Student: The target is a DUF1488 family protein from Pseudomonadota.

Target sequence: MCTSIVEITEAEGMAKRGDEWFPLTQAVVAYDHARHAPLGDVITLDFFNRHLDAGARAGVEITLESAKALRAALDRAIAAAEYEEAEVRGKRATPSGLRSRQDQLLDA

Starting binder: SREALEAAFRRELGRAHGLLSDATRLIASSPALRPRQDDFYSAGMQIIFRAMDRYPDDPERFYREAEREILRLLAEFLAAQ

Tutor: Every structure and binding effect we discuss is computed, and none is measured.

Student: True or false: with Leu13Tyr and Arg25Asn in helix 1, the binder is predicted to bind less well than at the start.

Tutor: False; predicted binding improves. Tyr13 keeps leucine's packing on target Val6 and Ile8, adding contact with Glu7 and a hydrogen bond to Ile8's backbone. Asn25 trades target His33 for a bond to Arg35. Either edit may help, and both enter the template, our best design so far.

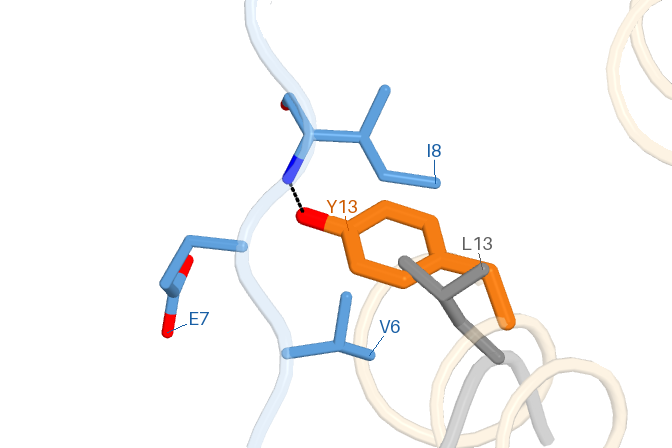
Leu13Tyr beside target Val6, Glu7 and Ile8, with the old side chain gray, the new one orange and target residues blue. Each close-up shows one of several predicted models, with close polar atoms joined by dashes; the text counts only contacts that most of the models share.

Student: What is the predicted verdict on Tyr13Gln with Asp38Pro: tighter, looser or the same?

Tutor: Looser. Gln13 keeps only the packing on target Ile8. Pro38 gives up aspartate's hydrogen bond to target His36 and may strain helix 2, so the template stays.

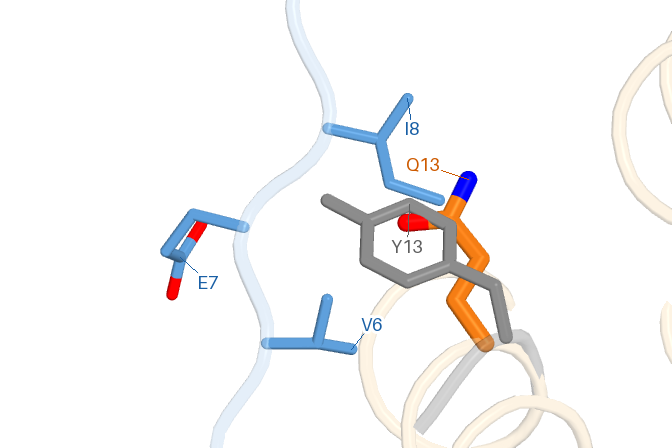
Tyr13Gln near target Val6, Glu7 and Ile8.

Student: Would Arg10Phe, Tyr41Phe and Ser42Ala tighten or loosen the modelled grip?

Tutor: Loosen it greatly. In helix 1, Phe10 loses the salt bridge to target Glu7, and Tyr13's backbone bond goes too. In helix 2, Phe41 still rests against target Arg57, but Ala42 cannot hydrogen-bond to it as serine does.

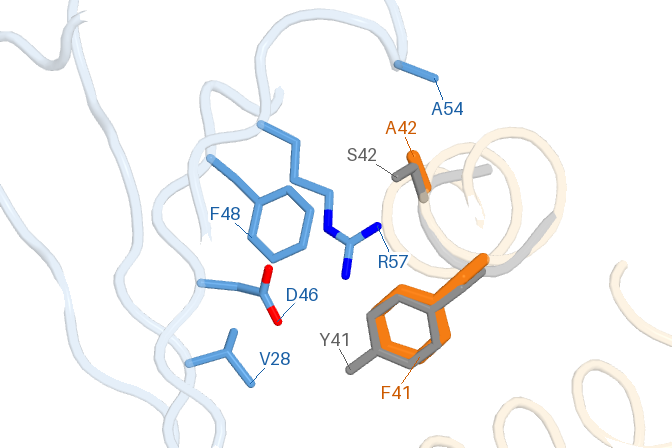
Tyr41Phe and Ser42Ala near target Phe48, Ala54 and Arg57.

Student: True or false: Gly14Pro, Arg15Leu and Ser21Tyr, all in helix 1, weaken predicted binding.

Tutor: True, by a lot. Pro14 and Leu15 gain packing on target Val6 and Thr3, respectively, but Tyr21 loses serine's hydrogen bonds to target Asp32 and Arg35. Proline may also distort the helix.

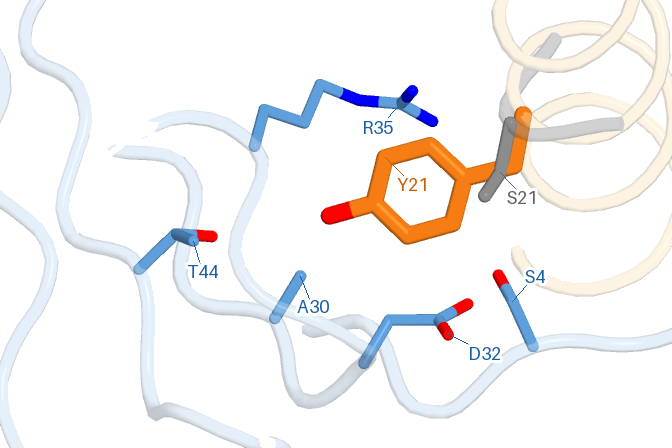
Ser21Tyr near target Asp32 and Arg35.

Student: Your predicted verdict on Arg15Ala with Asp38Phe?

Tutor: Looser. Position 15 hardly reaches the target either way. Phe38 lies against target Arg35 and Arg57 instead of bonding to His36, while binder Tyr41 and Ser42 lose hold of Arg57. This basic patch may prefer a small acid.

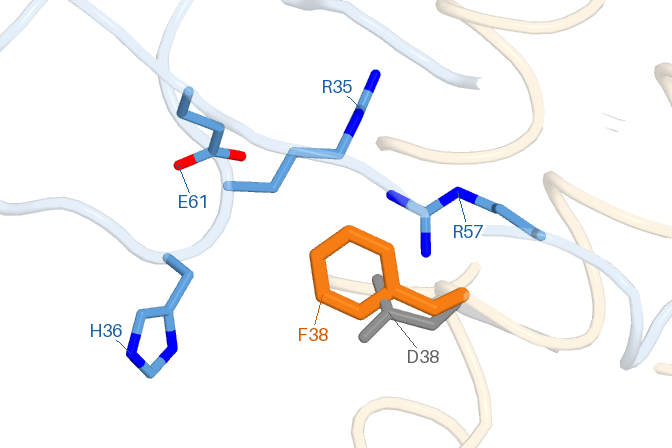
Asp38Phe among target Arg35, His36 and Arg57.

Student: Would Tyr41Lys and Ile48Thr, in helix 2, tighten or loosen the predicted hold?

Tutor: Loosen it. Lys41 gains a salt bridge to target Asp46 but puts a positive charge beside Arg57, where tyrosine lay, so repulsion may offset the gain. Thr48 loses only a faint touch on target Ile8.

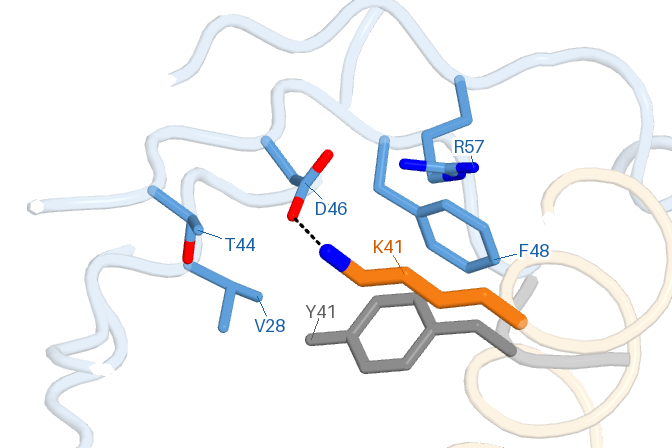
Tyr41Lys near target Asp46 and Arg57.

Student: True or false: with His17Tyr and Phe49Leu, predicted binding falls below the template's.

Tutor: False; it rises, and both edits are kept. In helix 1, histidine contacts target Ser4 and Val6; the longer Tyr17 also covers Ala30 and hydrogen-bonds to Asp32. In helix 2, Leu49 keeps target Gln26 and Phe48, and exchanges Val28 and Arg50 for Ile8. Both plausibly suit these partly hydrophobic strands.

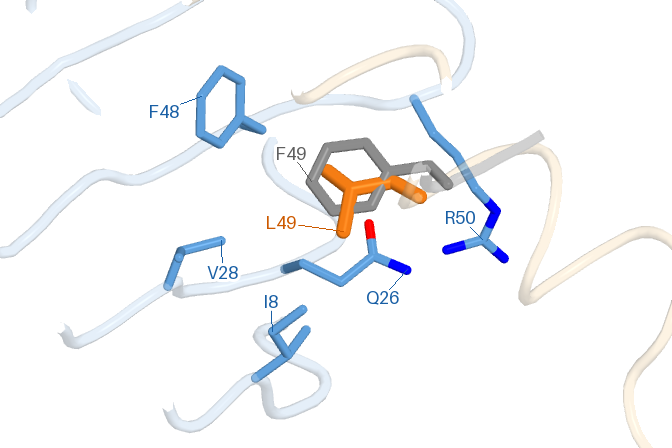
Phe49Leu among target Ile8, Gln26, Val28, Phe48 and Arg50.

Student: Tighter, looser or the same in the prediction for Ser21Phe, Ile48Val and Asp53Glu?

Tutor: Looser. Phe21 lies against target Asp32 without a hydroxyl to bond to it, which may be the cost. Val48 has no lasting contact, and Glu53, in helix 2, preserves the salt bridge to target Arg50.

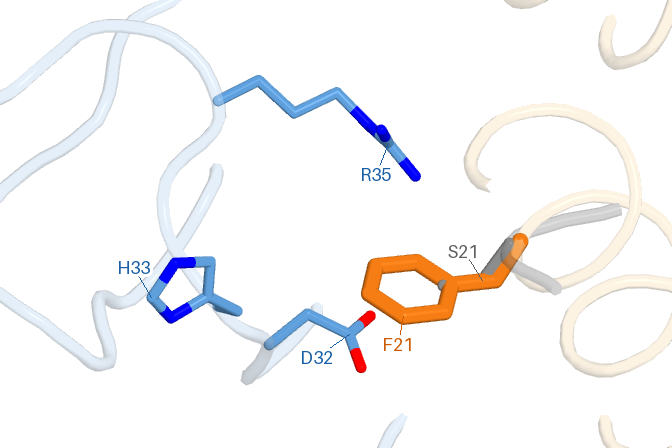
Ser21Phe near target Asp32, His33 and Arg35.

Student: Would Arg10Lys with Gln46Phe tighten or loosen the computed grip?

Tutor: Loosen it. Lys10 retains the bridge to target Glu7. Phe46, in helix 2, spreads over the target's loop from Arg50 to Ala54, but glutamine's bonds to that loop's backbone vanish, as do those of binder Arg50. The ring may fit awkwardly.

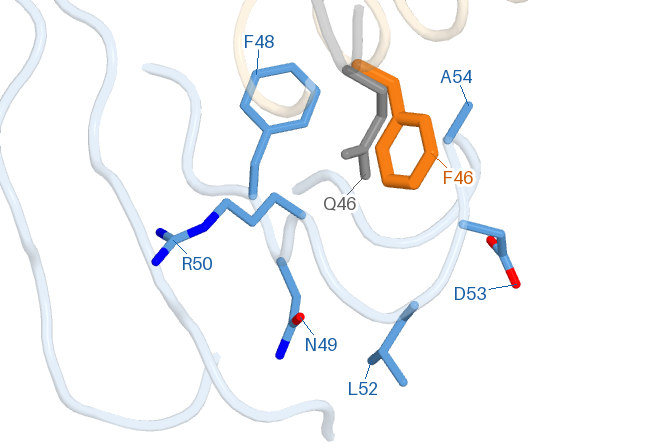
Gln46Phe near target Asn49, Arg50, Leu52 and Ala54.

Student: True or false: Gly18Arg, Ser42Gly and Leu49Phe reduce predicted affinity.

Tutor: True. Arg18, in helix 1, reaches target Cys2, and Phe49 recovers its earlier contacts. But Gly42 gives up packing on target Ala54 and the bond to Arg57, and may destabilize its helix. Binder Tyr13 and Tyr17 also lose hydrogen bonds.

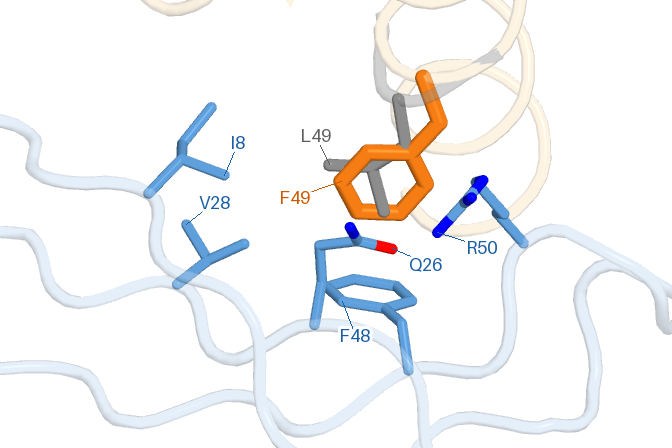
Leu49Phe among target Ile8, Gln26, Val28, Phe48 and Arg50.

Student: What is the predicted verdict on Gly14Val, Ser42Ala and Gln46Leu?

Tutor: Tighter, so all three join the template. Val14 settles against target Ser4 and Val6, which glycine only grazes. Ala42 stays on target Ala54, and Leu46 lies along Arg50, Asp53 and Ala54. Both shed hydrogen bonds, so snug nonpolar packing apparently compensates. Ser42Ala's earlier poor showing may therefore reflect its companions.

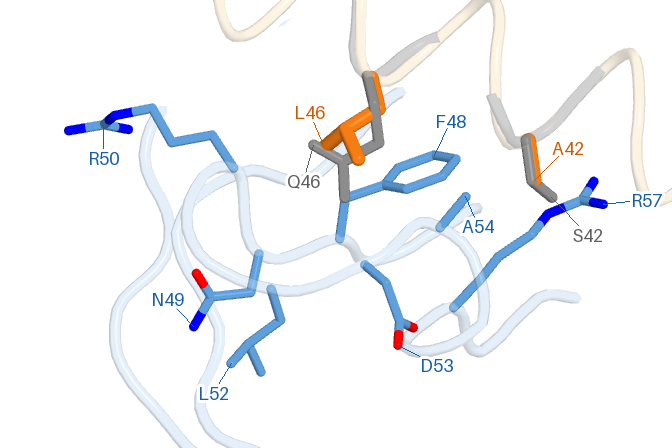
Gln46Leu and Ser42Ala near target Arg50, Asp53, Ala54 and Arg57.

Student: Would Arg10Gln, Ala42Tyr and Leu49Ile tighten or loosen modelled binding?

Tutor: Loosen it. Gln10 reduces the salt bridge with target Glu7 to a hydrogen bond, and Ile49 misses target Ile8. Tyr42 reaches target Asp46, Phe48 and Arg57, but may crowd binder Tyr41, which leaves Arg57.

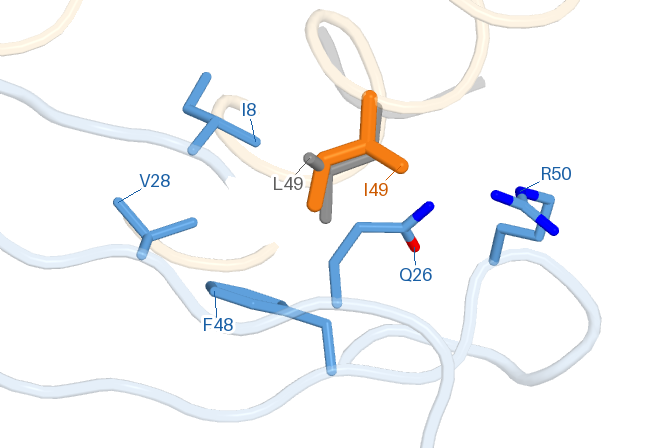
Leu49Ile near target Ile8, Gln26 and Phe48.

Student: True or false: Gly18Asn, Asp38Glu and Met45Gly leave predicted binding weaker.

Tutor: True, much weaker. Asn18 bonds to target Ser4 and Glu38 adds a salt bridge to Arg57, but Gly45 removes helix 2's methionine from target Val28 and Phe48. That hydrophobic gap is the likeliest cause, and binder Tyr17 also loses its bond to Asp32.

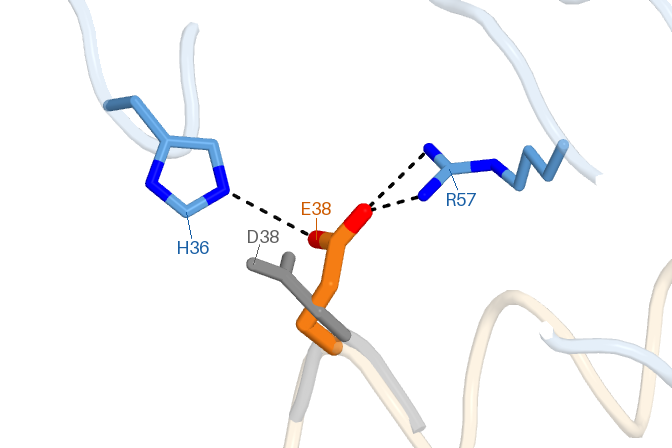
Asp38Glu near target His36 and Arg57.

Student: Your predicted verdict on Asp38Glu, Tyr41Leu and Ala42Thr?

Tutor: Looser. Glu38 keeps target His36, and both it and Thr42 engage Arg57. However, Leu41 only brushes that arginine, and binder Leu46 slips off target Arg50 and Asp53. The lost packing may outweigh the new polar bonds.

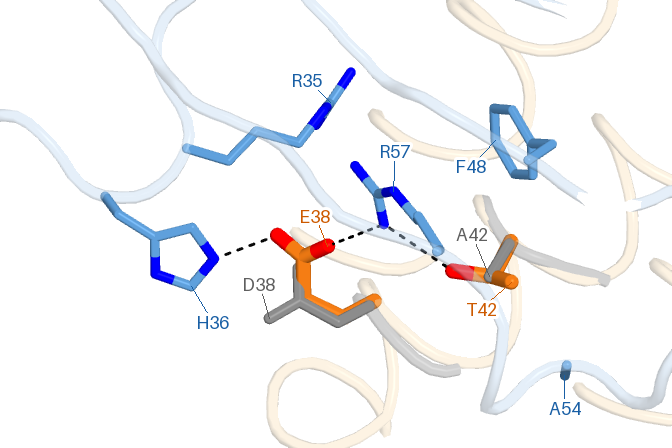
Asp38Glu and Ala42Thr near target His36, Ala54 and Arg57.

Student: Would Asp38Trp with Arg50Ala tighten or loosen the predicted grip?

Tutor: Loosen it sharply. Trp38 covers target Arg35, His36, Arg57 and Glu61, but loses the charge and the bond to His36. Ala50, in helix 2, drops arginine's bonds to the backbone of target Arg50 and Leu52. Either loss could matter.

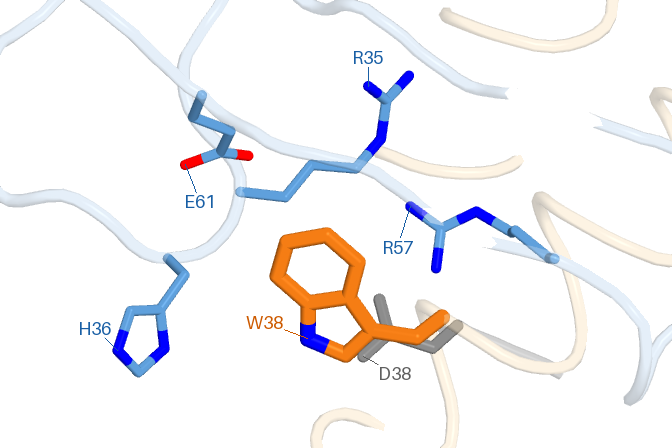
Asp38Trp among target Arg35, His36, Arg57 and Glu61.

Student: True or false: with Arg10Asn and Ser21His, the binder is expected to trail the template.

Tutor: True, by a wide margin. His21 still bonds to target Asp32, though it may crowd binder Tyr17, which stops packing there. The short, neutral Asn10 loses target Glu7, and Tyr13's backbone bond disappears again.

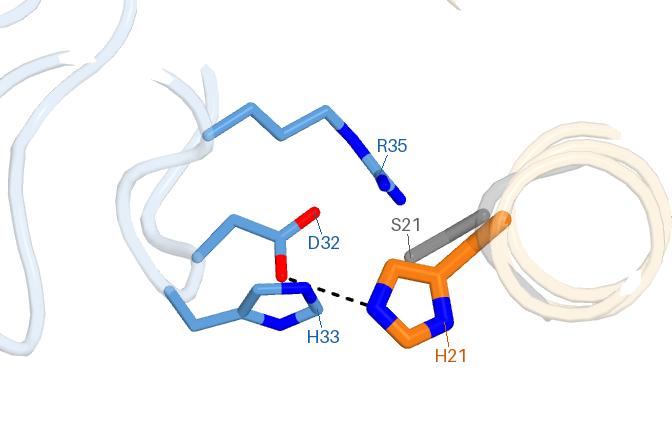
Ser21His near target Asp32, His33 and Arg35.

Student: Tighter, looser or the same in the prediction for Asp39Glu with Glu65Leu?

Tutor: About the same, so the template stands. Neither position, in helices 2 and 3 respectively, makes lasting contact with the target before or after.

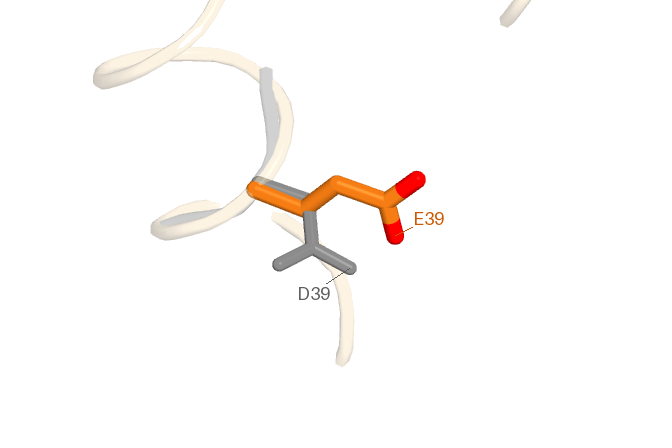
Asp39Glu, with no target residue close enough to draw.

Student: Would Arg10Tyr with Leu49Ser tighten or loosen the computed hold?

Tutor: Loosen it greatly. Tyr10 hydrogen-bonds to target Glu7 but offers no charge. Ser49 bonds to target Gln26 yet leaves Ile8, probably underfilling a hydrophobic site. Binder Tyr13 and Tyr17 lose contacts too.

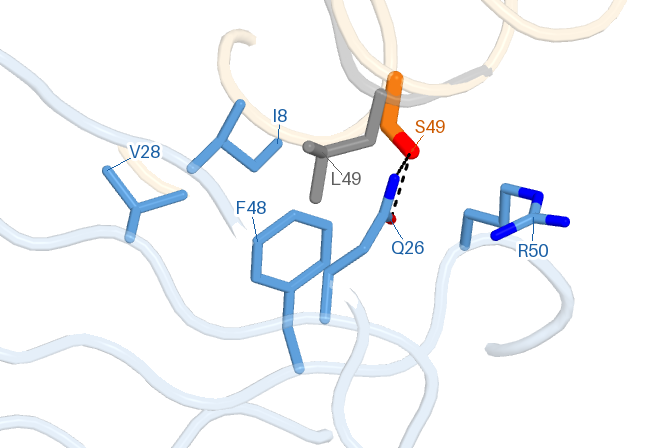
Leu49Ser near target Ile8, Gln26, Phe48 and Arg50.

Student: Which design is best overall?

Tutor: The template carrying Leu13Tyr, Gly14Val, His17Tyr, Arg25Asn, Ser42Ala, Gln46Leu and Phe49Leu. It is predicted to bind far better than the start, with a confidently modelled interface.

Final binder: SREALEAAFRREYVRAYGLLSDATNLIASSPALRPRQDDFYAAGMLIILRAMDRYPDDPERFYREAEREILRLLAEFLAAQ

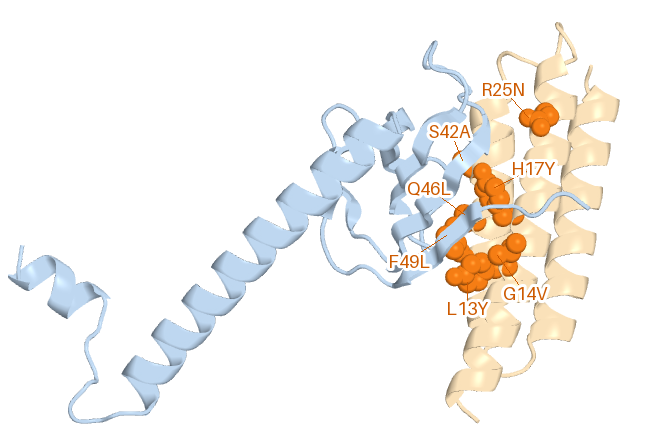
The final complex, with the target pale blue, the binder pale orange and side chains that differ from the start as orange spheres.

Student: What does this target want from a binder?

Tutor: Edits come in groups, so single preferences are inferences. In helix 1, the predictions favor Arg10 opposite target Glu7, and tyrosines at 13 and 17 that cover the strands while bonding to target Ile8's backbone and Asp32. Val14 fills space beside target Val6, while small, polar Ser21 and Asn25 meet Asp32 and Arg35.

In helix 2, they favor Met45 and Leu49 on the hydrophobic patch around target Phe48, with Ala42 and Leu46 against Ala54. Around these, Asp38 holds target His36, Tyr41 lies on Arg57, and binder Arg50 and Asp53 grip the loop bearing the target's Arg50.

They disfavor removing the charge at 10, rings at 21 or 38, lysine beside target Arg57, tiny side chains at 45 or 49, and proline within the helices. An added salt bridge seems a poor trade for lost packing.